The target is a bacterial protein containing a DUF4242 domain, and the sequence used here may be just one domain of it. The binding site takes in a helical stretch from target V57 to R65, the loop and strand that follow from Q68 to D72, and a patch around P11, L13 and E17.

Target sequence: MPKYLIARTVPPLTEEETAAAGKRSIAVCEEMGIKWIKSYYSAKDGKFYCEYEAPSVEAIYEHGRRAQLPVDSVSLISGEFDPSMFK

The binder is a 122-residue nanobody, starting from this sequence: QVQLVESGGGLVQAGGSLRLSCAASGSIYRRLMAGWYRQAPGKQRELVAVITSVGTTHYADSVEGRSTISSDNAKNTVYLQLSSLKPEDTAVYYCNANFFFPRSFFSARDYWGQGTQVTVSS

Predicted starting complex, target first:
């Protein structure tokens, strides 16, 4: 399946609110066959960056709708690079 | 509470254009994401277009190049301009929007309009 990077802007969240959002995301991922890989959170910037494998961009927007999670943008990840590739 | 009121549907000949509107009541709520969906008889509802709170848009392949989603934040209204309409565009079109409500801190609420019929004759 294609891999996507999702940017999300969130208000300050407590640990409990973050856990609740994660549980909604997992449940919807399971319903839709989306694989949640990993997320990065910047509390200072109020940003999440989430990596998912999903069948389409439409599936990512539908996941956000069902899980009640904000979506700023959805980017197809067409390449991944690490320093070992350039040594 | 937020209510979504759709307008602009109707009967149109193939090759024609329509502009659908979706107005939200409660004009000071923060919109996170809005979209247009459609459902033809016997088919699953499908995404047509999405616009995010930061203005990013996405279109289904079937309408890309023939549609434009936009918003007017001052009027809390989201528009879908459809052009070069085809009989296969015949469906009920639904407006969807997520609005953030900080009262309970349970993030966005998902709202749907009642739908507006678009019928494209050949």
């Amino acid at each position: 399946m294609p891999k996507y990077l999702i940017a999300r802007t969130v208000p300050p969240l407590t640990e409990e609110e973050t856990a609740a959002a994660g549980k909604r995301s997992i449940a919807v991922c399971e319903e839709m066959g989306i694989k949640w890989i990993k997320s990065y959170y910047s509390a200072k910037d109020g940003k999440f960056y989430c990596e998912y494998e999903a069948p389409s961009v439409e599936a990512i927007y539908e996941h956000g709708r069902r899980a009640q999670l904000p979506v700023d943008s959805v980017s197809l990840i067409s390449g991944e690079f690490d320093p070992s590739m350039f040594k | 509470q937020v209510q979504l009121v759709e307008s602009g549907g109707g009967l149109v000949q193939a090759g024609g254009s329509l502009r659908l509107s979706c107005a939200a009541s409660g004009s000071i709520y923060r919109r996170l994401m809005a979209g247009w969906y459609r459902q033809a008889p016997g088919k699953q509802r499908e995404l047509v277009a999405v616009i995010t709170s930061v203005g990013t848009t996405h279109y289904a392949d079937s309408v890309e190049g023939r549609s434009t989603i936009s918003s007017d934040n001052a009027k809390n209204t989201v528009y879908l301009q459809l052009s070069s309409l085809k009989p296969e565009d015949t469906a009920v079109y639904y407006c969807n929007a997520n609005f953030f409500f900080p009262r309970s801190f349970f993030s966005a609420r998902d709202y749907w309009g009642q739908g507006t019929q678009v019928t494209v004759s050949s």

All structures and binding outcomes here are computed predictions, and none comes from an assay. Residues are numbered sequentially along each chain, without an antibody numbering scheme. Every replacement is in the nanobody, and each design is compared with the parent sequence, the best one so far.

## Design 1: position 52

Is T52L an upgrade?

Prediction: No, a downgrade. In CDR2, T52 rests against target V71 and D72 and hydrogen-bonds to the D72 backbone. With leucine, no reliable binding pose emerges. The larger side chain may not fit this close to the target.

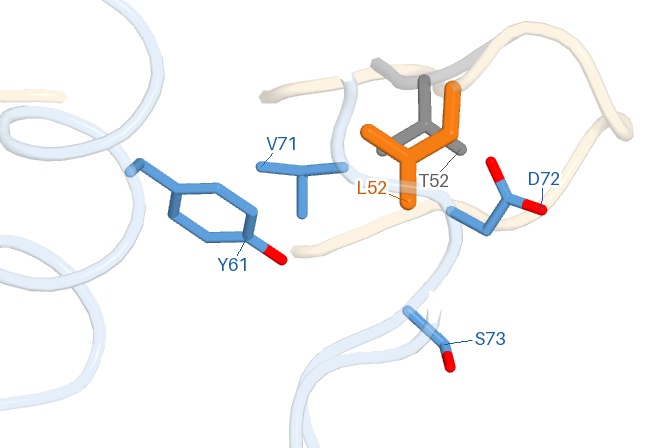
T52L near target Y61, V71 and D72, with the old side chain in gray, the new one in orange and target residues in blue. In every panel, a dashed line is a polar contact in that particular model; only those that persist from model to model count as bonds in the text.

## Design 2: positions 50 and 106

Relative to the parent sequence, would V50L+F106D be expected to raise or lower binding?

Prediction: Raise it, most likely. In CDR2, leucine keeps valine's contact with target Y61. In CDR3, F106 only grazes target Q68, and aspartate finds no lasting partner. Binder T52 loses its contacts with target D72. Leucine may cover the tyrosine ring better, or shedding an exposed phenylalanine may help, but the effects can't be separated. Both replacements enter the parent sequence.

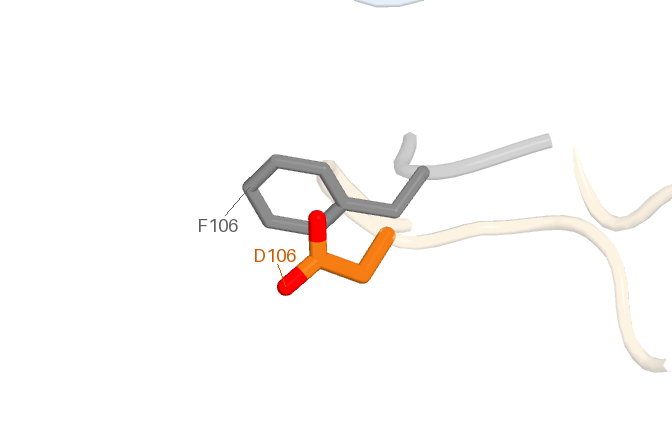
F106D, with the old binder overlaid on the new pose and no target residue close enough to draw.

## Design 3: positions 98 and 108

Could N98H+A108E weaken the interaction with the target?

Prediction: Yes, it likely weakens it. Both positions are in CDR3. N98 lies against target R65, whereas histidine leans on target Q68. The backbone hydrogen bond from A108 to Q68 disappears, leaving glutamate in only glancing contact. New contacts from binder T56 to target S73 and binder F105 to target E17 apparently don't compensate. Either replacement could be responsible.

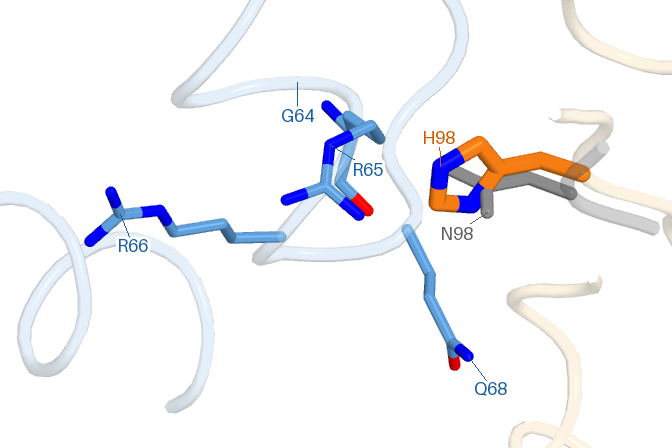
N98H beside target G64, R65, R66 and Q68.

## Design 4: position 50

Can I order L50R without worrying about losing binding?

Prediction: No, binding likely drops sharply. L50 gives target Y61 a hydrophobic partner, and with arginine the complex has no dependable pose. Arginine can stack on aromatic rings, but its length and charge seem poorly suited to this spot.

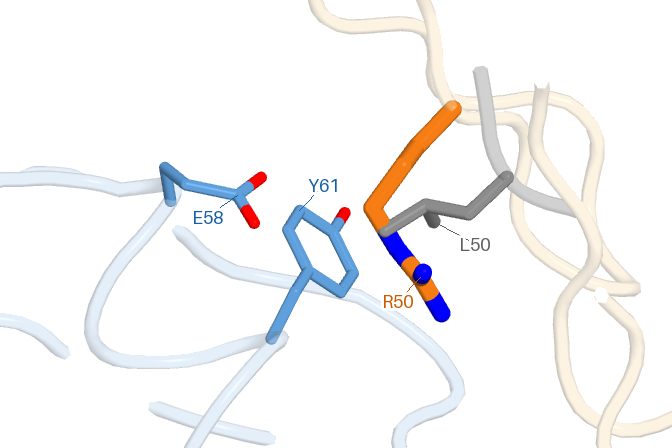
L50R near target E58 and Y61.

## Design 5: position 30

Does R30S improve binding to the target?

Prediction: Yes. R30, in CDR1, only brushes target T9, V10 and P11, and serine makes no persistent contact. Meanwhile, binder R103 gains a backbone hydrogen bond to target E17. Removing a long, charged side chain that does little may let CDR3 settle nearby. R30S joins the parent sequence.

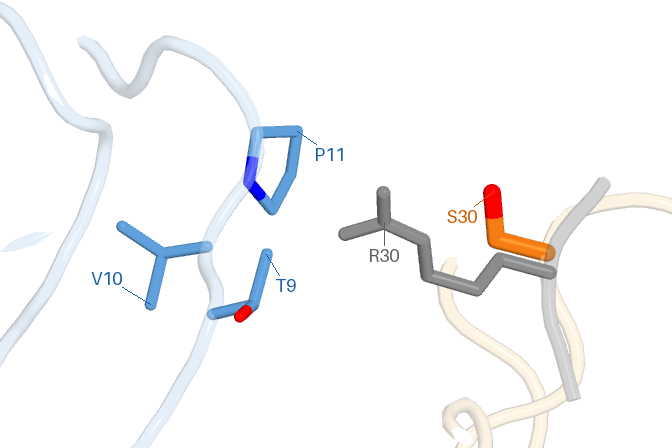
R30S next to target T9, V10 and P11.

## Design 6: position 56

Is T56D an upgrade?

Prediction: No, a downgrade. T56, in CDR2, hydrogen-bonds to the backbone of target D72, while aspartate hardly reaches D72 or S73. Binder H58 also loses target V57. Gains at binder L32, T52 and A108 fall short, perhaps because the threonine hydroxyl is gone and two negative charges now sit close together.

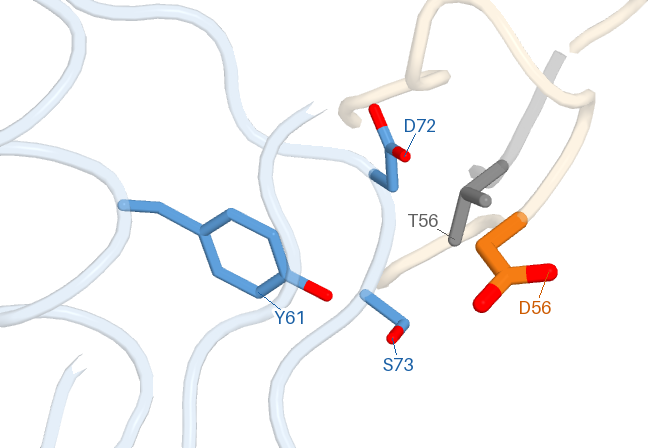
T56D near target Y61, D72 and S73.

## Design 7: position 98

Compared with the parent sequence, would N98Q be expected to raise or lower binding?

Prediction: Lower it, most likely. N98 now only skims target G64, R65 and Q68. The longer glutamine hydrogen-bonds to the backbone of G64 and R65 and presses against R65, but the binder's framework residue Y37 loses its own R65 contact. The extra reach may disturb the packing around that arginine.

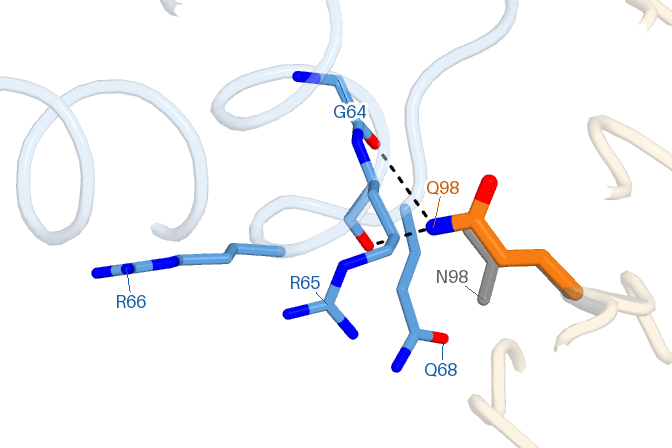
N98Q beside target G64, R65, R66 and Q68.

## Design 8: position 100

Could F100K weaken the interaction with the target?

Prediction: Yes, it likely weakens it. The CDR3 ring of F100 covers target P11 and L13. Lysine holds no stable contact, even with target E17 nearby, and the bond from binder R103 to E17 is lost. This nonpolar patch appears to need a broad hydrophobic face.

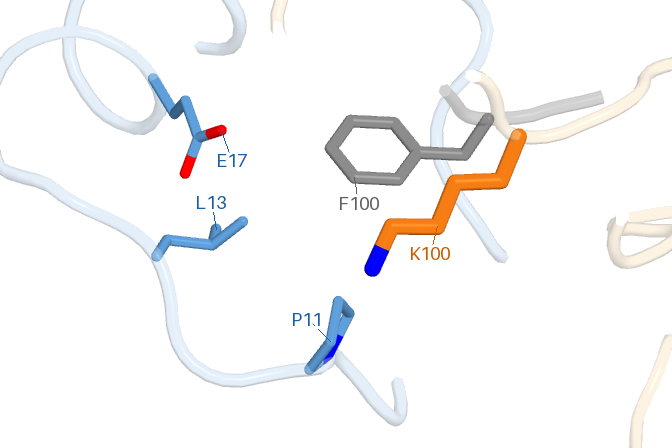
F100K near target P11, L13 and E17.

## Design 9: position 98

Can I order N98D without worrying about losing binding?

Prediction: No, binding likely falls a long way. Like asparagine, aspartate only skims target G64, R65 and Q68, forming no salt bridge. Binder Y37, F100 and R103 lose their contacts with target R65, L13 and E17, respectively. Since the shape hardly changes, the added charge is the likely problem.

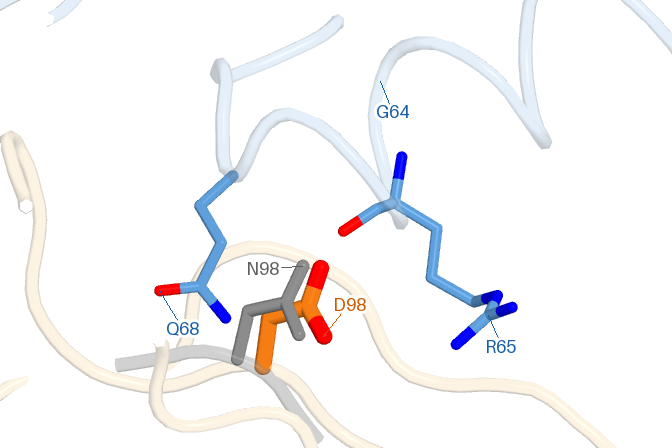
N98D beside target G64, R65 and Q68.

## Design 10: positions 52 and 108

Does T52W+A108V improve binding to the target?

Prediction: No, it makes binding much worse. In the parent sequence, T52 touches target V71 and hydrogen-bonds to its backbone, while A108 sits against target Q68. With both enlarged, no credible pose is found. Crowding by tryptophan would fit the T52L result, though valine may contribute too.

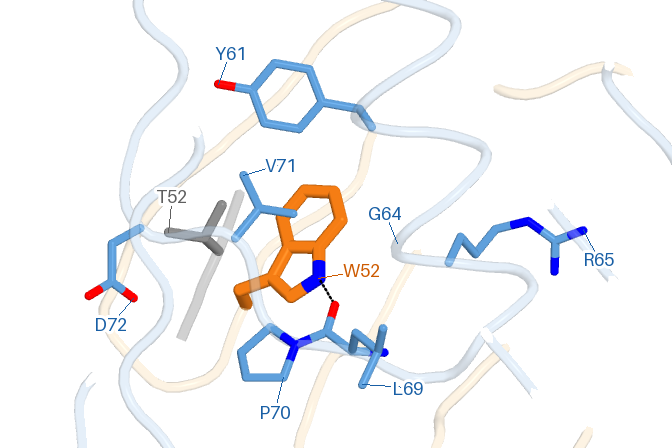
T52W among target Y61, G64, R65 and L69 through D72.

## Design 11: position 56

Is T56Y an upgrade?

Prediction: No, a downgrade. Tyrosine lies against target D72 and S73 but gives up threonine's hydrogen bond to the D72 backbone. Binder L32 and T52 gain contacts, while Y37, F100 and R103 lose some. Aspartate also sacrifices that bond, which suggests a short, well-placed hydroxyl matters here.

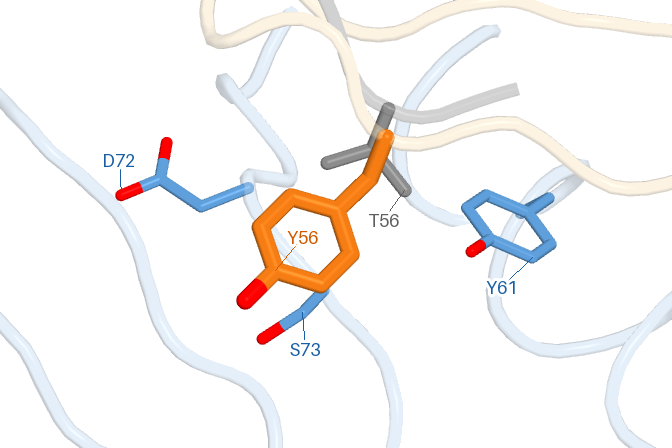
T56Y near target Y61, D72 and S73.

## Design 12: position 52

Relative to the parent sequence, would T52A be expected to raise or lower binding?

Prediction: Raise it, most likely. Alanine surrenders threonine's packing and hydrogen bond with target V71, making only light contact with V71 and D72. In CDR1, however, L32 gains target P11 and P70, and M33 gains P70. M33 lets go of target R65, and binder H58 of target V57 and E58. A smaller residue plausibly lets CDR1 close in on the prolines. T52A is carried forward.

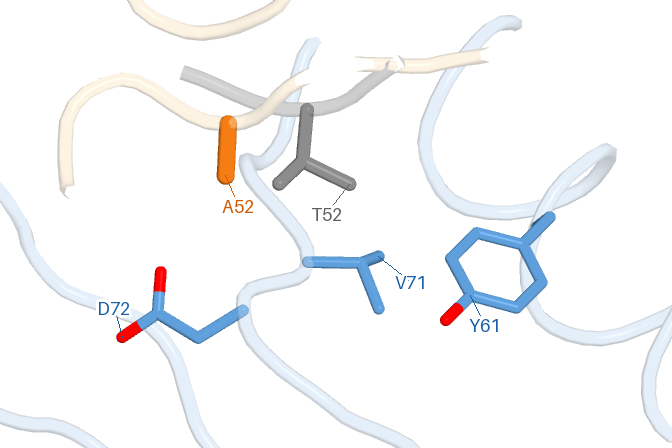
T52A near target Y61, V71 and D72.

## Design 13: position 108

Could A108I weaken the interaction with the target?

Prediction: Yes, it likely weakens it. A108 now just grazes target R24 and Q68. Isoleucine makes fuller contact with Q68, but binder N98 loses that same partner and binder R103 loses its bond to target E17. Extra bulk may push CDR3 out of place.

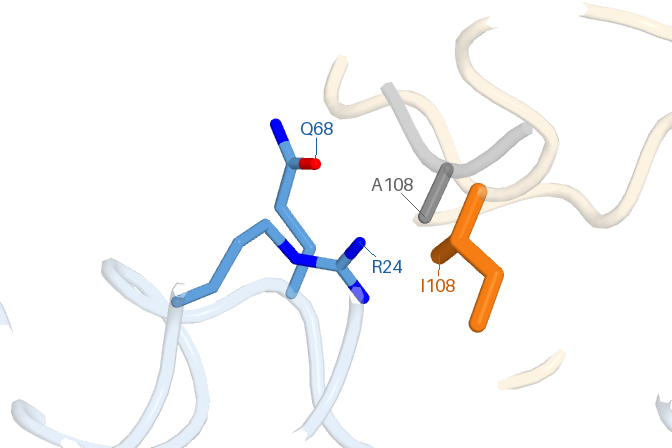
A108I beside target R24 and Q68.

## Design 14: position 96

Can I order N96Y without worrying about losing binding?

Prediction: No, binding likely drops steeply. N96, at the base of CDR3, nestles against target R65. Tyrosine leaves the complex without a trustworthy pose, probably because other binder side chains already surround this arginine and there is little room for a ring.

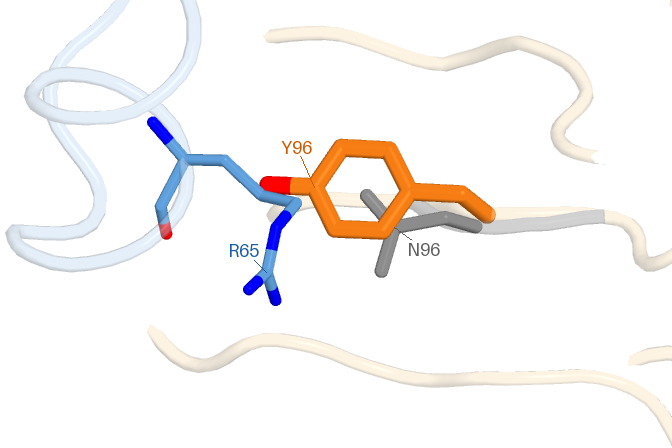
N96Y beside target R65, with the variant overlaid on the earlier design's pose.

## Design 15: position 33

Does M33L improve binding to the target?

Prediction: No, it makes binding far worse. M33, in CDR1, fits against target P70 and V71. Leucine is similarly hydrophobic, yet yields no convincing pose. Methionine's flexible, unbranched chain may enter a space that the shorter, branched leucine cannot.

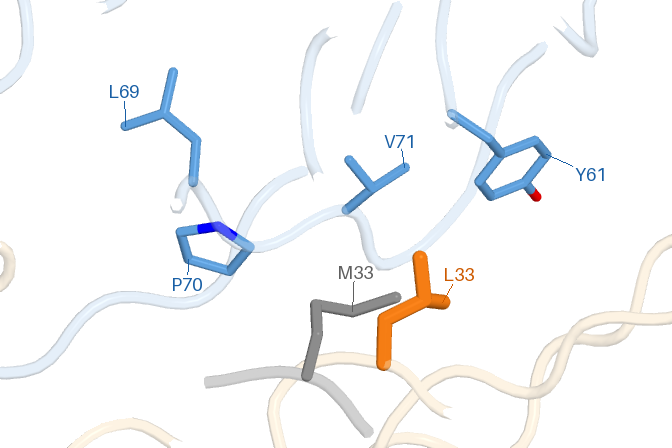
M33L among target Y61, L69, P70 and V71.

## Design 16: position 105

Is F105L an upgrade?

Prediction: No, more of a sidegrade. Neither side chain keeps in touch with the target from this CDR3 position, which probably explains the tolerance. Binder R109 gains a backbone hydrogen bond to target Q68 with no clear benefit, and the parent sequence keeps F105.

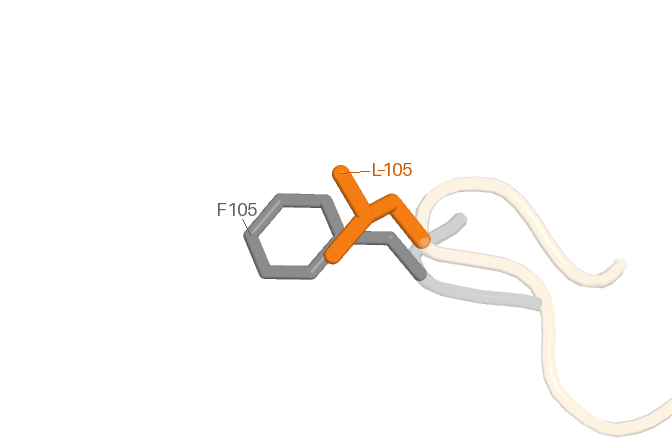
F105L, with no target residue close enough to draw.

## Design 17: position 100

Against the parent sequence, would F100V be expected to raise or lower binding?

Prediction: Lower it, most likely, and by a lot. F100 now spans target P11, L13 and E17, and valine holds on to none of them. The pose shifts, and binder L32, R103 and D110 lose contacts with target P11, E17 and Q68, respectively. Taken with F100K, this suggests the position needs both size and hydrophobicity.

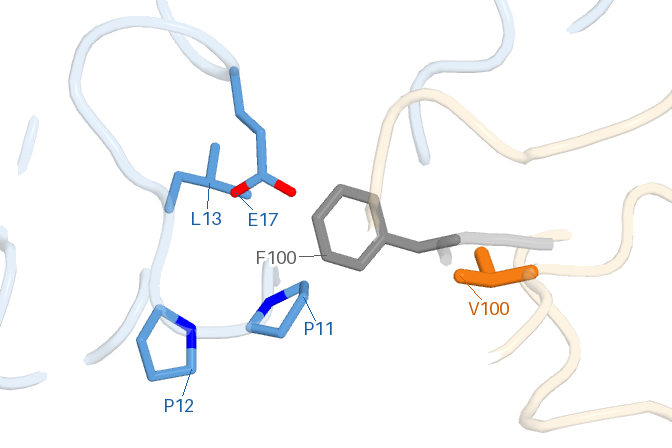
F100V near target P11, P12, L13 and E17.

## Design 18: position 110

Could D110N weaken the interaction with the target?

Prediction: Yes, it likely weakens it greatly. D110, in CDR3, forms a salt bridge with target R65 and touches target Q68. Asparagine has nearly the same shape but no charge, and no reliable pose remains. That points to the salt bridge as an anchor.

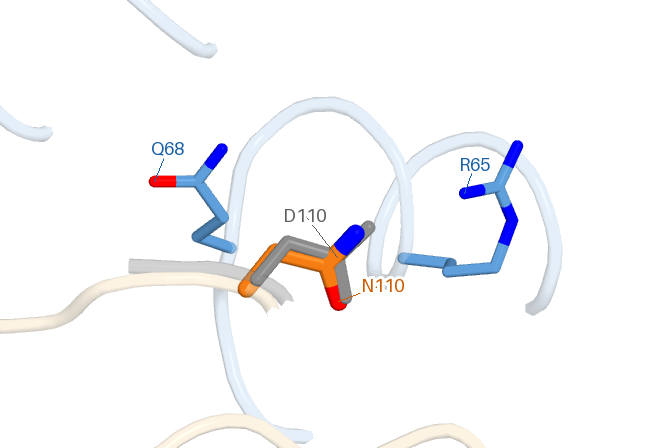
D110N beside target R65 and Q68, with the variant overlaid on the earlier design's pose.

## What this target wants

The best design is R30S+V50L+T52A+F106D. It is predicted to bind far better than the starting nanobody, with moderate confidence in the modelled interface.

Final sequence: QVQLVESGGGLVQAGGSLRLSCAASGSIYSRLMAGWYRQAPGKQRELVALIASVGTTHYADSVEGRSTISSDNAKNTVYLQLSSLKPEDTAVYYCNANFFFPRSFDSARDYWGQGTQVTVSS

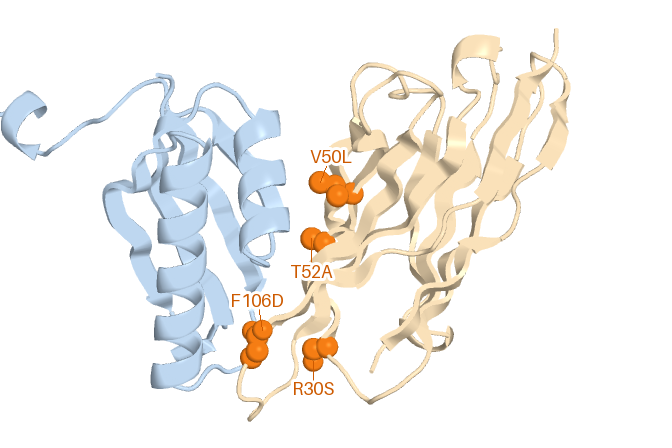
The final complex, with the target in pale blue, the binder in pale orange and side chains that differ from the start as orange spheres.

Around target R65, the predictions favor a negative charge at binder position 110 and compact, neutral asparagines at 96 and 98, with framework Y37 and W112 packing alongside.

On the target's nonpolar surfaces, they favor closely matched shapes: binder F100 over P11 and L13, M33 against P70 and V71, L32 against both prolines, and L50 with H58 on Y61. At the target's V71 and D72 edge, they favor a small alanine at binder position 52 and a threonine at 56 that bonds to the backbone.

The changes predicted to hurt are added bulk at binder positions 52, 96, 98 and 108, added charge at 50, 56, 98 and 100, and loss of the T56 hydroxyl, the F100 ring or the D110 charge. Even leucine is a poor substitute for M33. Positions 30, 105 and 106, which have little direct contact with the target, appear to leave more freedom.